Mutating a minibinder against 4'-phosphopantetheinyl transferase

The target, 4'-phosphopantetheinyl transferase: MRDTVRLWILPAVLDPDELDRCRAVLDPAERARATALGHPSSRHRFTVAHGALRLLVGALVDAPPEDLAWTEGRYGKPTTTGPAAGLHTSLSYSGDLVAIAVSVGRTVGVDLQHPTPGRDPADLAARFFHPSEVRHVAAGGDLSTRQARFTRLWTRKEAVVKAAGVRLRPYLALPVHRGDVVAVGPAGPHRLTDVATSGAFRVAVALVGTAPYTVRCGTGRRLTDAVAVVASTSSRDHEGRPAVPGRSAHRHRTARRAGDGGAATGDEDSSIDRGP

The starting binder, 76 residues long: SLEELQKDVEVFIKTEPDEDLDRQIVDSLVEMSPDEAHKIFKKMAKKSKNKDRVVFVILRYLLRTPFDSEYFLKIV

The site has two main parts. Binder helix 2 lies against a largely polar surface that includes target R33, H39, S42, R45 and Y93. Binder helix 4 covers a hydrophobic patch formed by target L124, F128, F150 and W154, with charged R119, E158 and R169 around it. All structures and outcomes here come from computation, and none from experiment.

Round 1. Does E4D make the binder–target association less stable? No, predicted stability is about the same. The shorter acid in binder helix 1 still rests against target G38. The pose shifts, with binder E19 and R23 losing salt bridges and binder Q24 gaining a hydrogen bond, but either acid seems adequate at position 4. The starting design is kept.

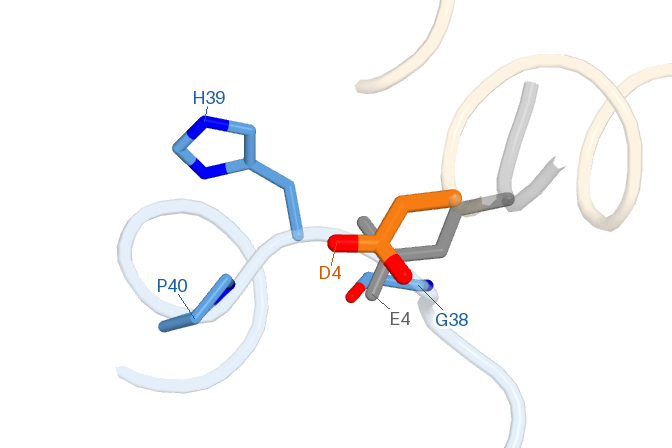
E4D near target G38, H39 and P40, with the old side chain in gray, the new one in orange and target residues in blue. In every panel, a dashed line is a polar contact in that particular model; some don't hold up in repeat predictions, and the text doesn't count them.

Round 2. How does E19P look for binding? Unremarkable, with predicted binding essentially unchanged. In helix 2, binder E19 forms a salt bridge with target K162 but also sits near the like charge of target E158. Proline loses both interactions and only grazes target T265 as the pose shifts. Removing an attraction and a repulsion together may even out. The mutation is set aside.

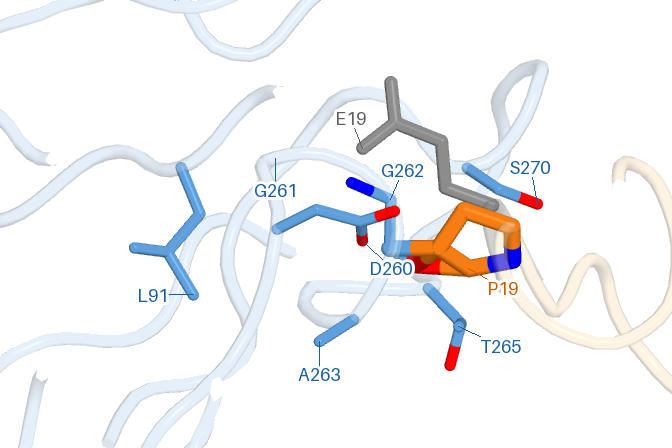
E19P with target L91, T265 and S270 among the residues shown.

Round 3. How does the S28F variant stack up against the best design so far? Ahead of it on predicted binding. Binder S28, in helix 2, has no steady partner, whereas phenylalanine lies against target H39. The pose shifts: binder D27 also meets H39, and binder Q24 hydrogen-bonds to the backbone of target G38 and H39, while binder D18 and E19 lose salt bridges. The gain could come from this reseating as much as from the ring itself. S28F is carried forward.

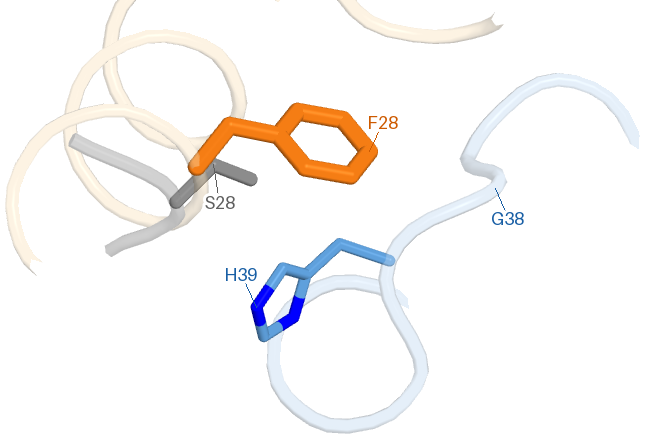
S28F beside target G38 and H39.

Round 4. Does F56E make the association less stable? No, the modelled association becomes more stable. Binder F56, in helix 4, leans on target W154 and L168. In a shifted pose, glutamate forms a salt bridge with target R167 and hydrogen-bonds to the backbone of target L168 and R169. A carboxylate can pair with arginine and accept bonds from backbone amides, which probably suits this edge of the hydrophobic patch better than a ring does. F56E is kept.

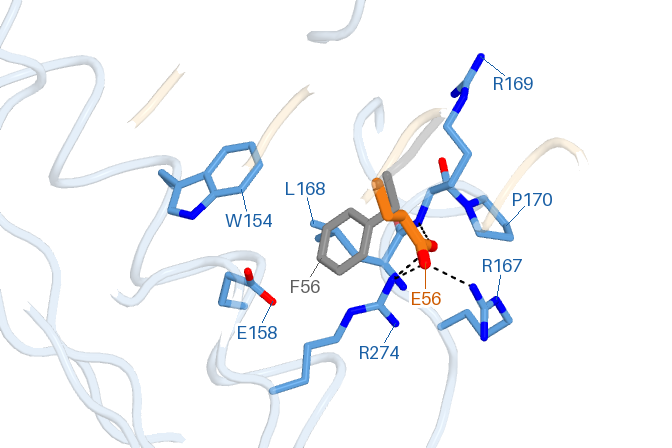
F56E among target W154, E158, R167, L168 and R169.

Round 5. How does N50D/F67A look for binding? Promising: predicted binding improves. Both positions lie in binder loops. N50 has no lasting target contact, but aspartate forms another salt bridge with target R167. Position 67 hydrogen-bonds to target R119 through its own backbone, so alanine preserves that link. The new charge pair is a plausible cause, though neither mutation is tested alone. Both are carried forward.

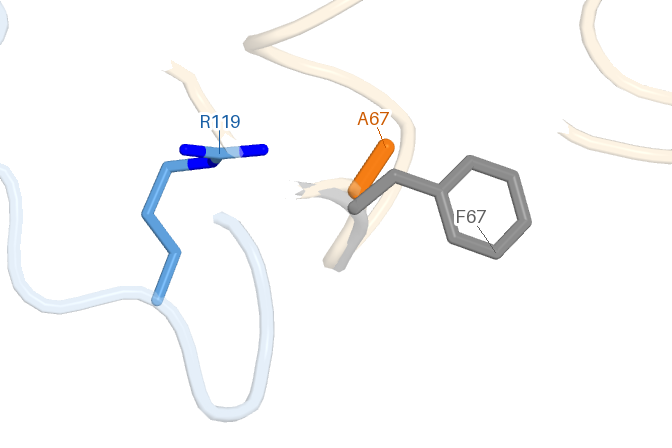
F67A next to target R119.

Round 6. How does Q24S/A67E compare with the best design so far? Roughly level in computed binding. In helix 2, serine packs less widely than glutamine but still touches target L37 and bonds to the backbone of target G38 and H39. Binder E67 retains the backbone link to target R119. Keeping these hydrogen bonds may explain the tolerance. Neither mutation is adopted.

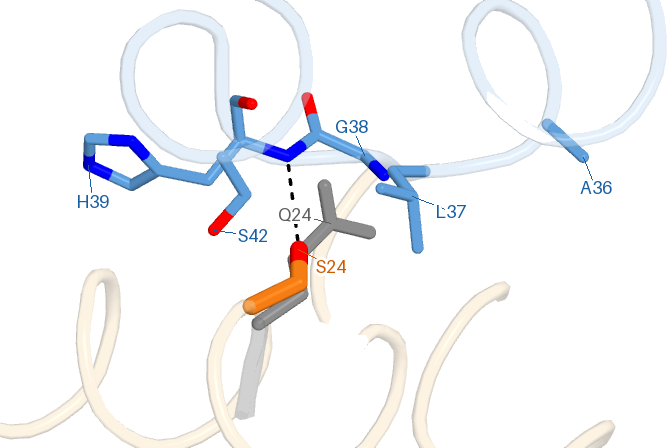
Q24S alongside target L37, G38, H39 and S42.

Round 7. Does R53W/R60Y destabilize the association? Yes, it is predicted to become far less stable. Both mutations remove a positive charge from helix 4. Binder R60 forms a salt bridge with target E158, which tyrosine gives up to rest against target T116. Position 53 only brushes target R167 before and after, and the binder takes a different pose. The lost salt bridge is a reasonable suspect, but either bulky replacement could contribute. The pair is dropped.

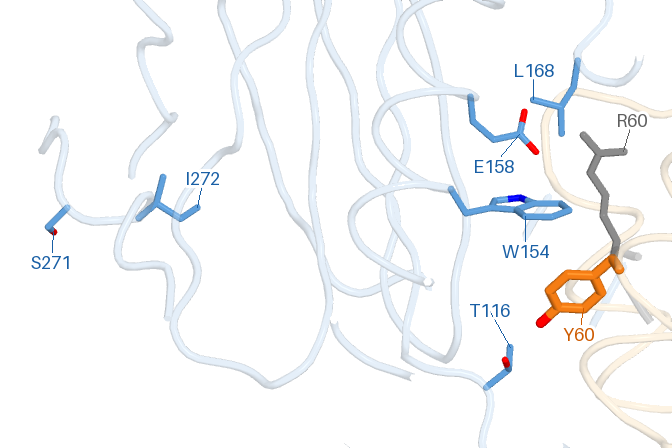
R60Y with target T116, W154, E158 and L168.

Round 8. How does R23E look for binding? Unremarkable; expected binding holds steady. Binder R23, in helix 2, lies against target Y93, while glutamate instead touches P276 at the end of the target chain. The arginine has no salt bridge in the best design so far, which may be why reversing its charge matters little. R23 stays.

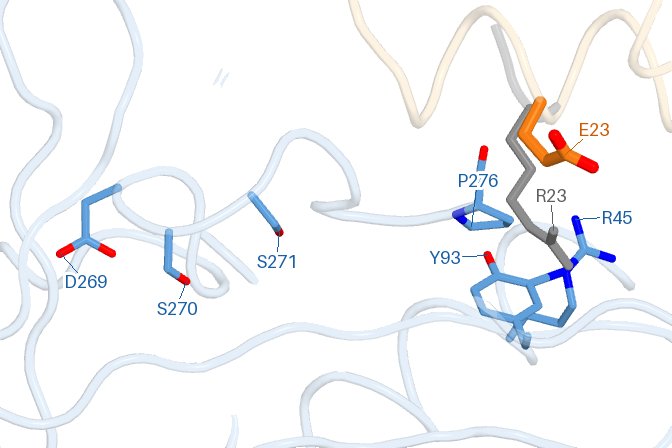
R23E with target R45, Y93 and P276.

Round 9. Where does D20W/Q24L stand against the best design so far? Behind it on predicted binding. In helix 2, binder D20 pairs with target R33; tryptophan loses that salt bridge and spreads over target F46, A49, H50 and Y93. Leucine at 24 still packs, but its side chain cannot hydrogen-bond to the backbone of target G38 and H39. Hydrophobic contact seems a poor trade for these polar links, although the two effects cannot be separated. Neither mutation is kept.

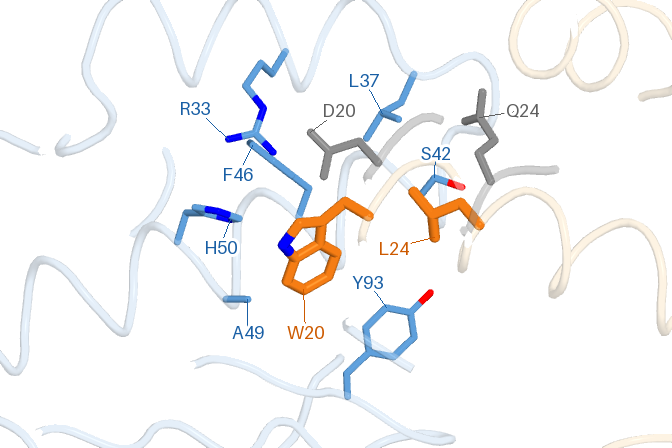
D20W/Q24L among target R33, L37, S42, F46, H50 and Y93.

Round 10. Does E19N make the complex less stable? No, computed stability is much the same. Binder E19 now has no consistent target partner, and asparagine reaches R274 near the target's C terminus. As with proline, the result suggests that this position contributes little. E19 stays.

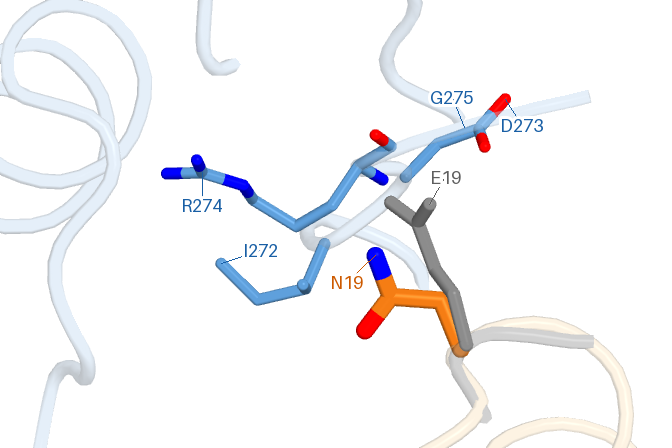
E19N near target I272, D273, R274 and G275.

Round 11. What is the outlook for binding with F28T? Neutral, with little predicted change. Threonine scarcely reaches target H39, where phenylalanine packs, and binder D18 regains its salt bridge with target R33. The ring therefore appears dispensable in this design, perhaps because the restored bridge compensates or other contacts now hold helix 2 in place. F28 is retained.

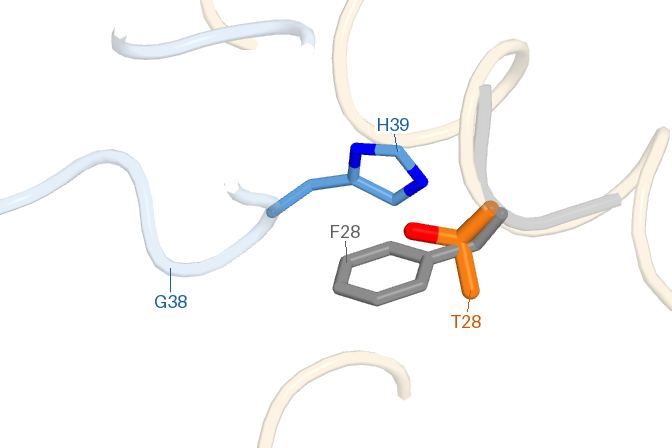
F28T beside target G38 and H39.

Round 12. How does R53A stack up against the best design so far? It falls behind in modelled binding. Arginine and alanine at this helix 4 position both make only glancing contact with target R167, and binder E56 gains packing against that residue. The contacts do not explain the loss, but it cautions against blaming round 7 on R60Y alone. R53 stays.

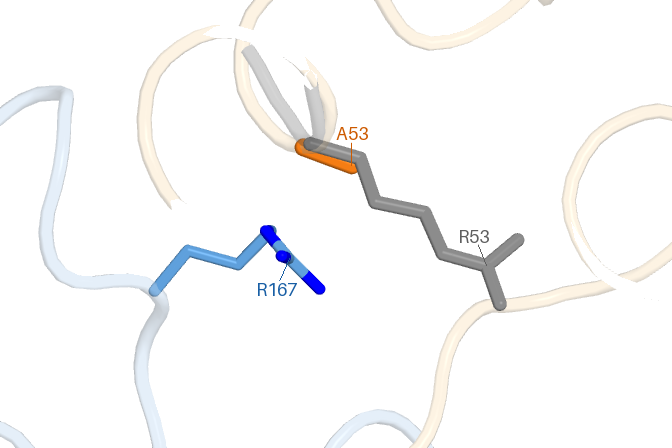
R53A near target R167.

Round 13. Does E19S/V55S make the association less stable? Yes, predicted stability falls. Binder V55, in helix 4, sits against target F128 and R169; serine hydrogen-bonds to R169 but loses F128. Binder S19 only skims target K162. The pose shifts, and binder D20 loses its hold on target R33 and F46. Since position 19 tolerates other residues, lost hydrophobic packing at 55 is the likelier cause, though it is not isolated. Both mutations are dropped.

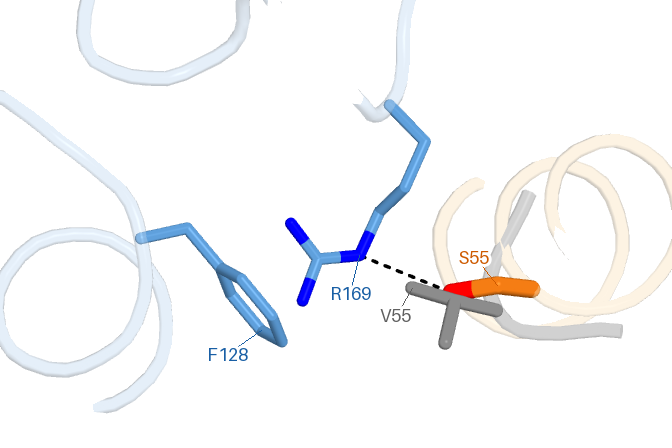
V55S with target F128 and R169.

Round 14. How does Q24D look for binding? Unremarkable, with computed binding about the same. Aspartate preserves the packing against target L37, H39 and S42 and the bonds to the backbone of target G38 and H39, and adds a hydrogen bond to S42. Together with the serine and leucine variants, this suggests that hydrogen bonding matters more than length here. Q24 stays.

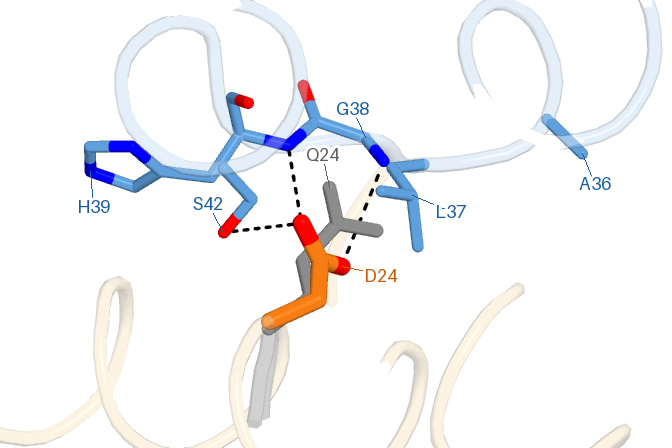
Q24D alongside target L37, G38, H39 and S42.

Round 15. How does L62V/R64K fare against the best design so far? It trails in predicted binding. In helix 4, binder L62 touches target R119 and L124 and bonds to R119 through its own backbone. Valine keeps only the L124 contact. Lysine at 64, like arginine, leaves a positive charge near target R45. Valine's shorter reach and lower helix propensity may be responsible, but R64K cannot be excluded. The pair is discarded.

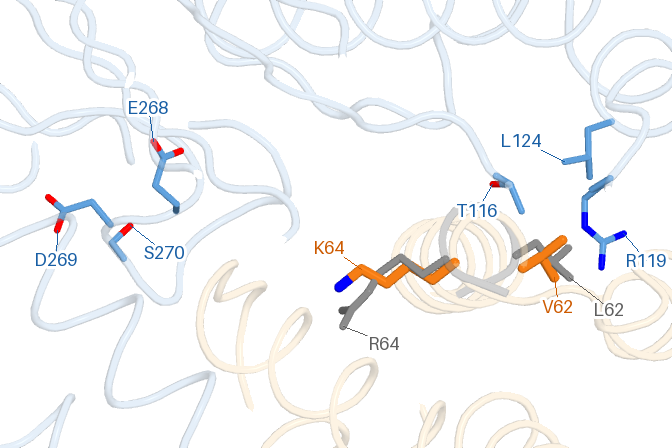
L62V/R64K with target T116, R119 and L124.

The best design overall comes from round 5. It carries S28F/N50D/F56E/F67A and is predicted to bind far better than the start, with a confidently modelled interface.

Its sequence: SLEELQKDVEVFIKTEPDEDLDRQIVDFLVEMSPDEAHKIFKKMAKKSKDKDRVVEVILRYLLRTPADSEYFLKIV

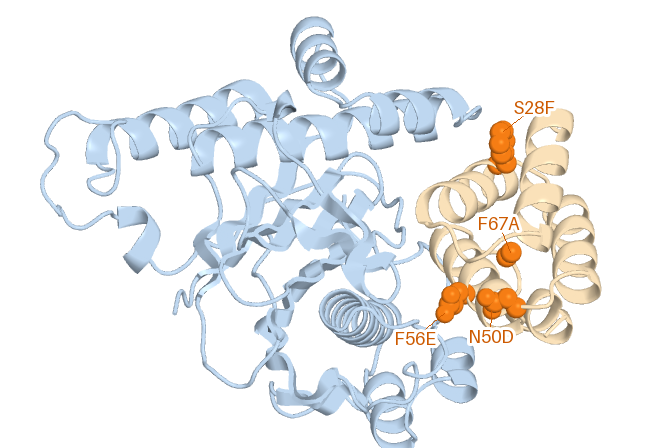
The whole final complex, with the target in pale blue, the binder in pale orange and the S28F/N50D/F56E/F67A side chains as orange spheres.

Against this target, the predictions favor a hydrophobic center bordered by matched charges. Binder V55, L59, L62, L63 and L73 cover target L124, F128, F150 and W154, although 59, 63 and 73 are never varied. At the border, an acid at binder 56 engages target R167 and the adjoining backbone. An acid at 50 facing target R167 and an arginine at 60 facing target E158 also look useful, on the evidence of paired mutations.

Along helix 2, the predictions favor an acid at binder 20 for target R33 and a hydrogen-bonding side chain at 24 for the backbone of target G38 and H39. Phenylalanine at 28 outperforms serine, though threonine serves about as well in the final design. Binder positions 4, 19, 23 and 67 appear tolerant. The predictions argue against removing binder R53, and, less certainly because the mutations come in pairs, against hydrophobic residues at 20 and 24, a small polar residue at 55, an aromatic at 60 and a shorter side chain at 62.